Editing a minibinder against a HEPN domain-containing protein

The target is a HEPN domain-containing protein from Gammaproteobacteria: MQDIRGELETYQKIDIAMEYLNLALREYISDKNMFSVIHLAGAAEELLGKIVSINKNESALERARHWLRSWYGIIGKDTPLNTHLNKHILNIKNGIKHINDSGDLEIELDLNSEAKKVIHRAIENFNQIPQLDTSEELLAYYQHKKV

The starting minibinder is: GTVDLKIIEYVPLDTDLEKLEDFNDDAAADIYFIAIEVFGLENSGDIQVKVDQIPDKERGEIAIVIVIRFLKELEDKSDELADEVRDYVKERFS

Computed backbone of the complex, before any changes:
Amino acid sequence: MQDIRGELETYQKIDIAMEYLNLALREYISDKNMFSVIHLAGAAEELLGKIVSINKNESALERARHWLRSWYGIIGKDTPLNTHLNKHILNIKNGIKHINDSGDLEIELDLNSEAKKVIHRAIENFNQIPQLDTSEELLAYYQHKKV
Amino acid sequence: GTVDLKIIEYVPLDTDLEKLEDFNDDAAADIYFIAIEVFGLENSGDIQVKVDQIPDKERGEIAIVIVIRFLKELEDKSDELADEVRDYVKERFS
Repeated sequence: MQDIRGELETYQKIDIAMEYLNLALREYISDKNMFSVIHLAGAAEELLGKIVSINKNESALERARHWLRSWYGIIGKDTPLNTHLNKHILNIKNGIKHINDSGDLEIELDLNSEAKKVIHRAIENFNQIPQLDTSEELLAYYQHKKV
Repeated sequence: GTVDLKIIEYVPLDTDLEKLEDFNDDAAADIYFIAIEVFGLENSGDIQVKVDQIPDKERGEIAIVIVIRFLKELEDKSDELADEVRDYVKERFS
């Protein structure tokens, strides 16, 4: 049979997103590789969020922006532009991917808290896509949270 | 078809911001899992959860607005699901 590496195959990006989310959930439960958890869950959030937006629904990121805007209105501050709100919400996810200059070699975060935030945004997007099945990893995450 | 279950709970506008932020992060995921448990479903592709926090400065309240969409065949569980979700919201803000 042919084992040629160069043969093209077609993959669905929704399946790629679920692979990322499920691996992130497994690593989170094991309390291992938490930067990888943030990276993988972040990629899943982004891919699933695009699908949510294509389906004309509000992604987790969009909802988080609307919530922050509501609070700026309550406390009497000017509403920031969407690009600034995106940077605020996604700061850690983007910060672990890039080094912009010599002053940007370190990052401070509550690692477990940030991983949960990203995972929950990915799950919020997941649960807006009706054709997706609950994975064993999602059920395990739920049981882990209950303890 | 599908049905929508809408739940509105109110909390004081002066509720601790940390609780509001934590709820904003957790609620859609937590309520999704509550629905799975109530419905007894392993396959949840047909359950959709949307959660919003809507401040109302004039009333001094925040409306926690929850919409859960699910198959019409599960409609007989609606009252149980609504009760569980209301309990969840009250617990998070206790």

Every structure and binding outcome here is computed, and none has been measured in an experiment.

Design 1. N24H and D25Q alter neighbours on the binder's first helix. Asn24 hydrogen-bonds to target Arg63 and rests against target Trp67, while Asp25 lies against target Lys117. As a result of the two edits, predicted affinity roughly holds. His24 keeps the hydrogen bonds and packs against target Arg63, Ala64 and Trp67, and Gln25 still meets target Lys117, so the replacements seem to do much the same jobs. The starting design remains the template, the best so far and the basis for the next edits.

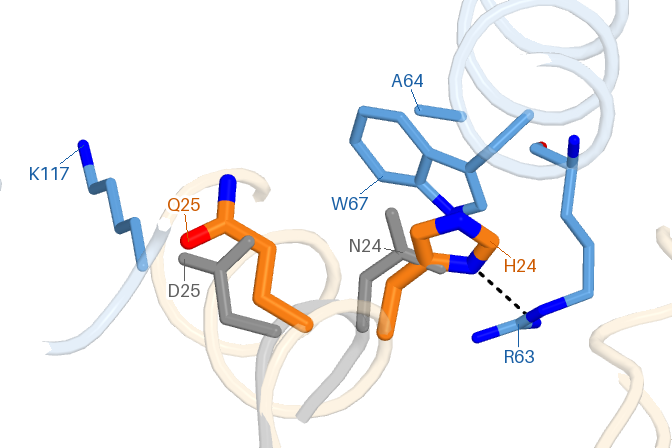
N24H and D25Q, with old side chains in gray, new ones in orange, and target Arg63, Ala64, Trp67 and Lys117 in blue. The close-ups each come from a single predicted structure, whose polar contacts are dashed; some don't hold up in repeat predictions, and the text doesn't count them.

Design 2. D52L replaces an aspartate on the binder's second strand that sits near another negative charge, target Glu58. Compared with the template, the variant's predicted binding is judged far worse. It cannot be placed reliably on the target, so there are no new contacts to explain the loss. Removing an apparent repulsion is not enough here, and Asp52 stays.

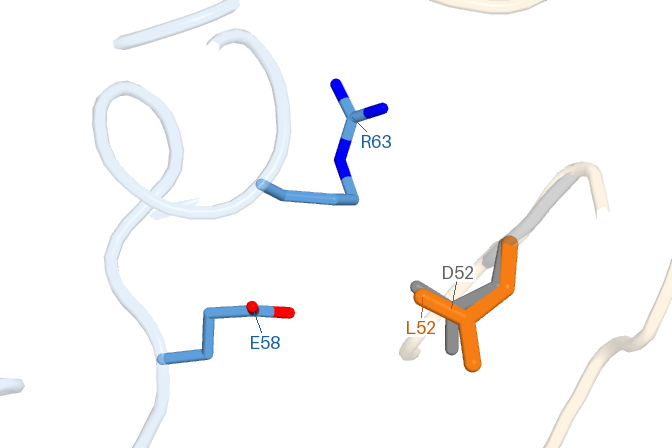
D52L laid onto the template's pose, beside target Glu58 and Arg63.

Design 3. D52E lengthens the same acid near target Glu58, and I62T replaces a third-strand isoleucine that touches target Trp71. Edited this way, the binder is expected to bind far less strongly, and its position becomes uncertain. Glutamate might bring the like charges closer, and threonine offers the tryptophan less nonpolar surface, but the two effects cannot be separated. Neither edit is kept.

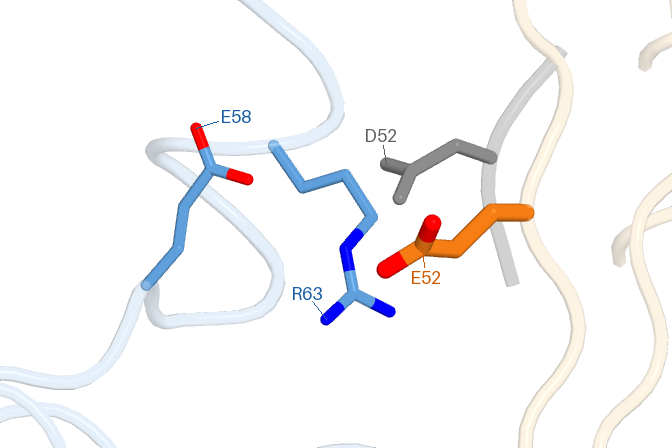
D52E with target Glu58 and Arg63.

Design 4. Y32M replaces a first-helix tyrosine that lies against target Phe126 and Asn127 and hydrogen-bonds to target Thr134. P55Q replaces a second-strand proline touching target Ser70 and Ile74. The predicted change in binding is a large decrease, and no dependable arrangement emerges. Methionine lacks the tyrosine's ring and hydroxyl, and glutamine is more polar and flexible than proline, so either could be responsible. Both are dropped.

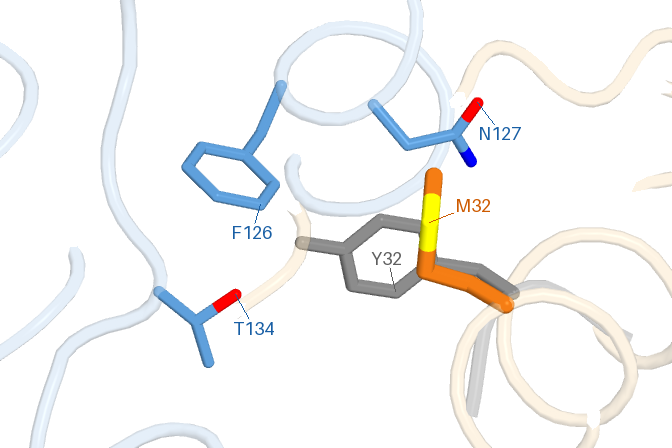
Y32M laid onto the template's pose, with target Phe126, Asn127 and Thr134.

Design 5. D30W replaces a first-helix aspartate that forms a salt bridge with target Lys145, and Q48R replaces a second-strand glutamine resting on target Gln128. With these edits, predicted affinity increases. Trp30 lies against target Tyr142, Lys145 and Lys146, whereas Arg48 only grazes target Asn127 and Gln128. Elsewhere, binder Glu21 gains a hydrogen bond to target His88, and binder Asp22 a salt bridge to target Lys117. A broad indole plausibly suits the tyrosine ring and the lysines' hydrocarbon stems, though neither edit is tested alone. This design becomes the template.

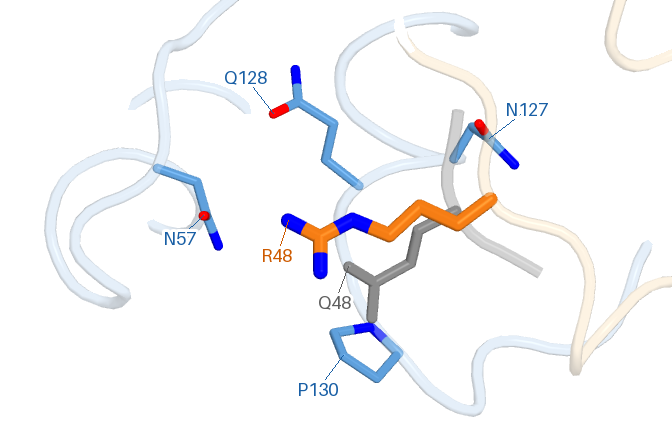
Q48R with target Asn57, Asn127, Gln128 and Pro130.

Design 6. G45N adds a side chain to a binder loop where glycine only brushes target Gln131 and Leu132. Set against the template, its modelled binding is far better. Asn45 packs against target Asp133 and hydrogen-bonds to both Asp133 and Thr134, including the threonine's backbone. An amide can donate and accept hydrogen bonds, which probably lets it fasten the two loops together, even though some packing on target Trp67 and Trp71 is lost. G45N joins the template.

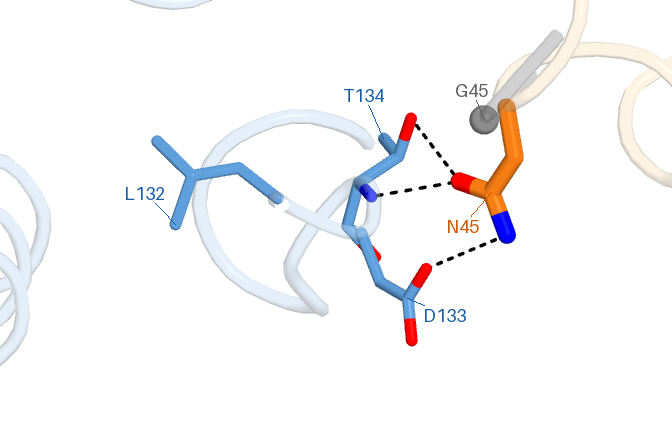
G45N with target Leu132, Asp133 and Thr134.

Design 7. L17I and N24H both fall on the binder's first helix, where Leu17 touches target Trp67 and Trp71 and Asn24 hydrogen-bonds to target Arg63. So edited, the binder is predicted to bind far less strongly. Ile17 still reaches both tryptophans. His24 packs against target Arg63, Ala64 and Trp67 but lacks the hydrogen bonds it kept in design 1. That difference may matter, or the beta-branched isoleucine may suit the helix less well. The template is unchanged.

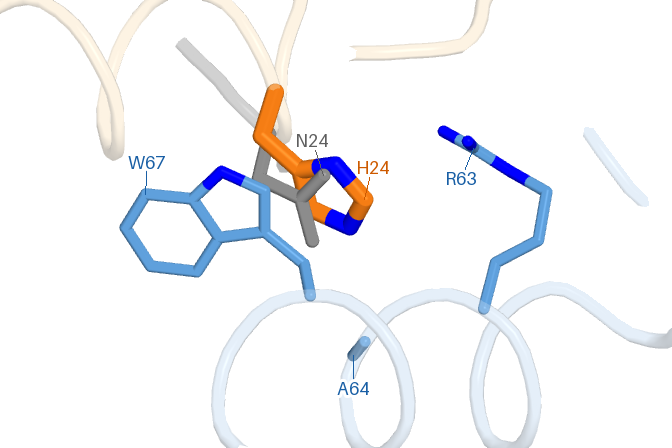
N24H with target Arg63, Ala64 and Trp67.

Design 8. On the same helix, D22Y replaces the aspartate paired with target Lys117, and A28K replaces an alanine tucked against target Glu124. The computed effect on binding is a large decrease. Tyr22 touches target Lys117 without the salt bridge. Lys28 pairs with target Glu124 but also approaches the positive charge of target Arg63, and binder Ser44 loses its hydrogen bond to target Thr134. These costs may outweigh the new ion pair, and neither edit is carried forward.

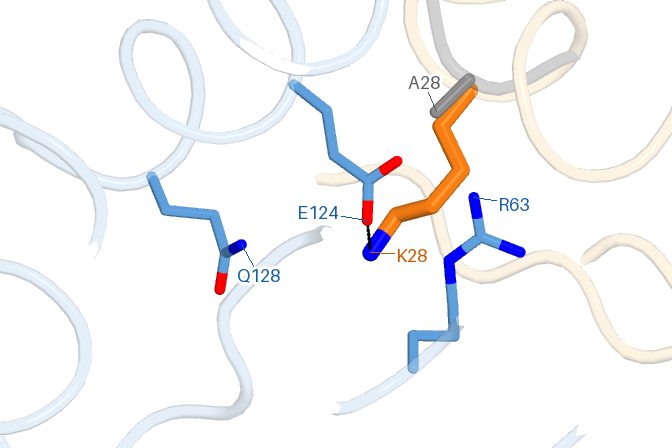
A28K with target Arg63, Glu124 and Gln128.

Design 9. D26Y replaces the first-helix aspartate that hydrogen-bonds to target His120. As a result, predicted affinity falls sharply, and the binder has no well-defined place on the target. The likely reading is that a short hydrogen-bond acceptor fits beside this histidine and a bulky ring does not. Asp26 stays.

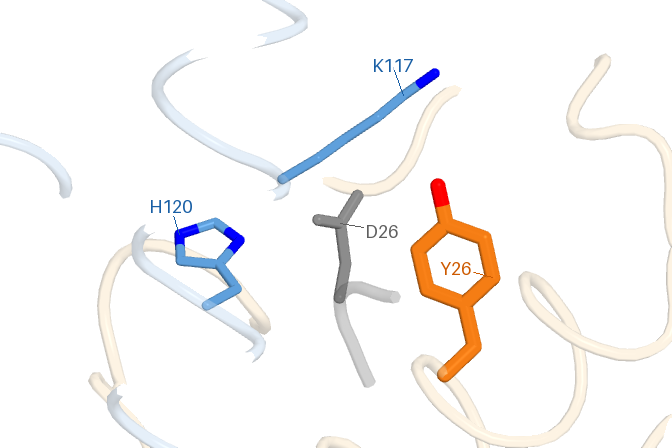
D26Y laid onto the template's pose, with target Lys117 and His120.

Design 10. N45E changes the loop asparagine bonded to target Asp133 and Thr134, and K57V changes a loop lysine resting on target Ile74. Against the template, predicted binding is judged far worse, and the complex is too uncertain to read contacts from. Glutamate would lose the amide's donor and put a negative charge beside target Asp133, although the shorter Val57 could also contribute. Both edits are set aside.

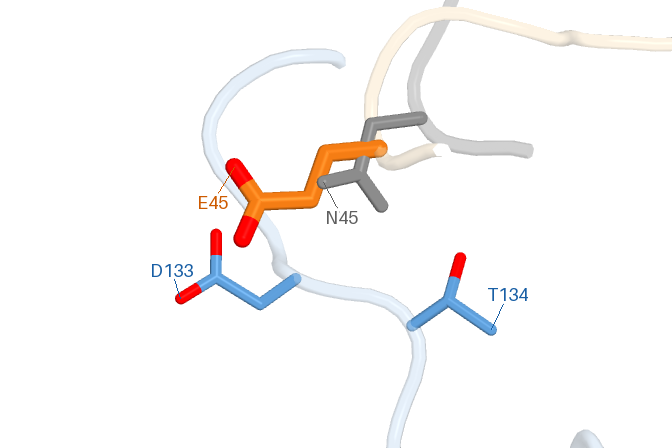
N45E with target Asp133 and Thr134.

Design 11. R48E reverses the charge of binder Arg48, which in the current template lies along target Asn127 and Pro130 and hydrogen-bonds to their backbone. With this edit, the binder is expected to bind far less strongly. Glu48 makes only glancing contact with target Asn127. Arginine can donate hydrogen bonds to backbone carbonyls and a carboxylate cannot, which probably accounts for the loss. Arg48 is retained.

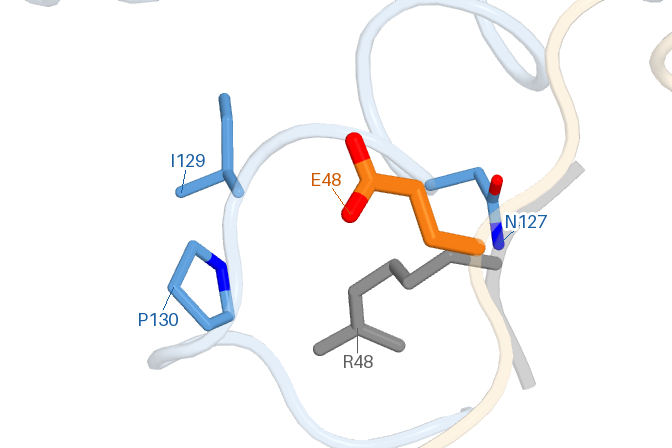
R48E with target Asn127, Ile129 and Pro130.

Design 12. D25Q and F33M alter the binder's first helix. Asp25 touches target Lys117 and now forms a salt bridge with target Arg121, while Phe33 sits among target Ile123, Tyr141 and Tyr142. The predicted change in binding is a large decrease. Gln25 hydrogen-bonds to target Arg121 without the charge pairing, and Met33 keeps the tyrosines but loses target Ile123. D25Q is tolerated in design 1, which casts suspicion on F33M, but the starting design has no such salt bridge to lose. The template stands.

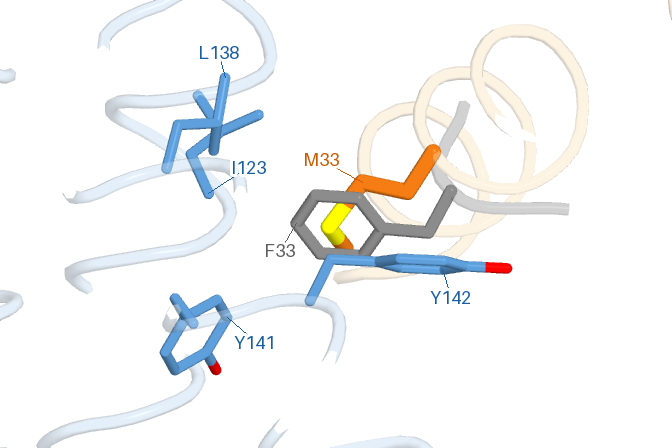
F33M with target Ile123, Leu138, Tyr141 and Tyr142.

Design 13. L20Y enlarges a first-helix leucine lying on target Trp67, and S44N replaces a loop serine hydrogen-bonded to target Thr134. With the pair in place, computed affinity drops steeply, and no trustworthy placement is found. Both side chains grow, so crowding at either site is possible, but there are no contacts to confirm it. Neither edit is kept.

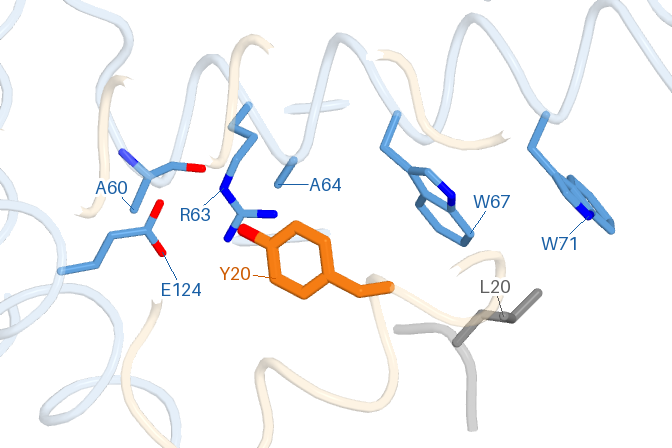
L20Y laid onto the template's pose, with nearby target residues including Arg63, Ala64, Trp67 and Trp71.

Design 14. E37G removes a first-helix glutamate that hydrogen-bonds to target Tyr142 and pairs with target Lys146. Q53M replaces a second-strand glutamine resting on target Trp67. Compared with the template, modelled binding is judged better. Gly37 scarcely reaches target Tyr142, Met53 stays on target Trp67, and binder Glu21 gains contact with target Leu68. Nonpolar methionine may suit the indole better than an amide does, and the Glu37 contacts appear dispensable, but the credit cannot be divided. Both edits enter the template.

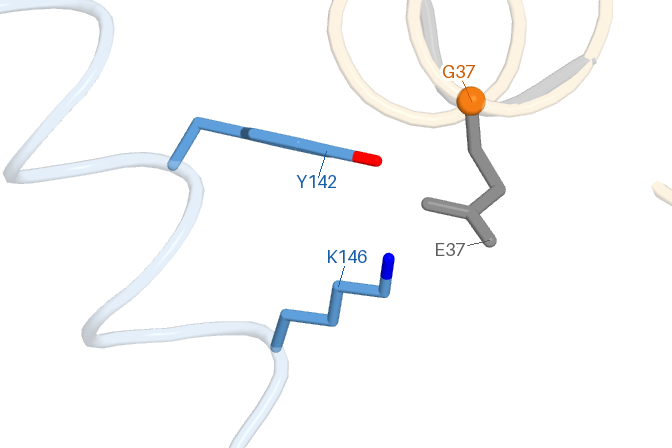
E37G with target Tyr142 and Lys146.

Design 15. N24Y replaces the first-helix asparagine bonded to target Arg63, and F33N replaces the phenylalanine seated against target Ile123, Tyr141 and Tyr142. Edited in this way, the binder is predicted to bind far less strongly. It shifts on the target, with Tyr24 now touching target His120 and hydrogen-bonding to target Glu124. Asn33 bonds to the backbone of target Tyr142 and touches target Lys146, while binder Glu21 loses target Leu68 and His88. Giving up a polar anchor and a hydrophobic one together probably lets the helix slide. Both edits are dropped.

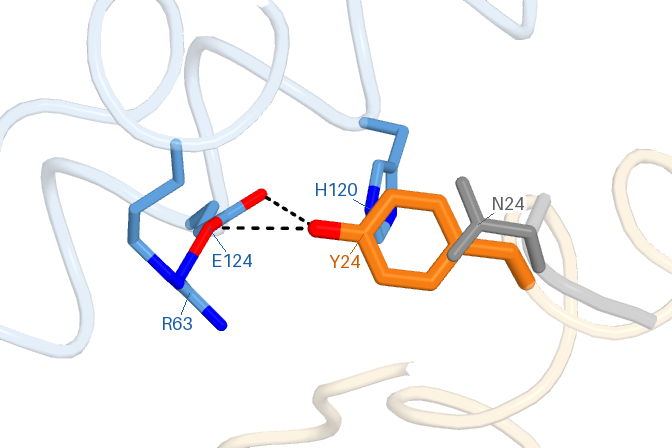
N24Y with the template laid onto the new pose, beside target Arg63, His120 and Glu124.

Design 16. E21Y replaces a first-helix glutamate that lies against target Trp67, Leu68 and His88 and hydrogen-bonds to the histidine. M53S shortens the binder methionine on target Trp67. The computed change in binding is a large decrease, with the binder's position left unresolved. Tyrosine may be too bulky, or serine too short to cover the tryptophan. Neither is adopted.

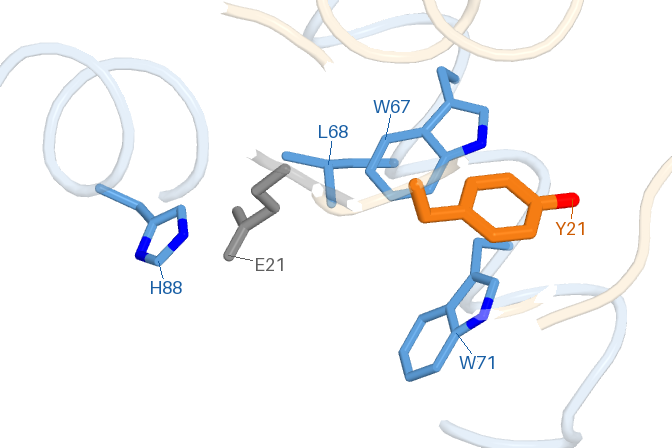
E21Y laid onto the template's pose, with target Trp67, Leu68, Trp71 and His88.

The best overall is design 14, which carries D30W, E37G, G45N, Q48R and Q53M. Its interface is modelled with confidence, and it is predicted to bind far better than the starting design.

Its sequence is: GTVDLKIIEYVPLDTDLEKLEDFNDDAAAWIYFIAIGVFGLENSNDIRVKVDMIPDKERGEIAIVIVIRFLKELEDKSDELADEVRDYVKERFS

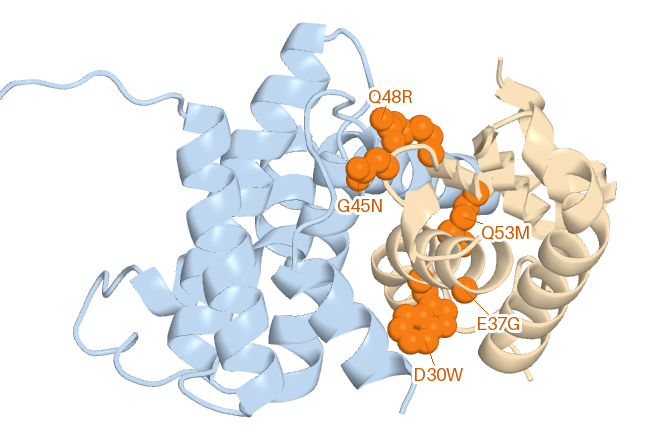
The whole final complex, with the target in pale blue, the binder in pale orange and the side chains that differ from the start as orange spheres.

The predictions favor hydrogen-bonding side chains facing the target stretch from Asn127 to Thr134. Single edits support asparagine over glycine at binder position 45 and arginine over glutamate at 48. They also favor keeping binder Asp26 opposite target His120, and binder Asp52 despite its closeness to target Glu58, a preference the contacts do not explain.

The remaining preferences come from paired edits and are less certain. Around target Trp67 and Trp71, the models favor nonpolar packing from binder Leu17, Leu20, Met53 and Pro55. They favor aromatics at binder positions 30, 32 and 33, facing target Lys145, Phe126 and the Ile123, Tyr141 and Tyr142 patch respectively. On the binder's first helix, they also favor acids at 21, 22 and 25 for target His88, Lys117 and Arg121, a hydrogen-bonding residue at 24 for target Arg63, and a small one at 28. They argue against acids at binder positions 45 and 48, tyrosines crowded along the helix between 20 and 26, and trading away the rings at 32 and 33.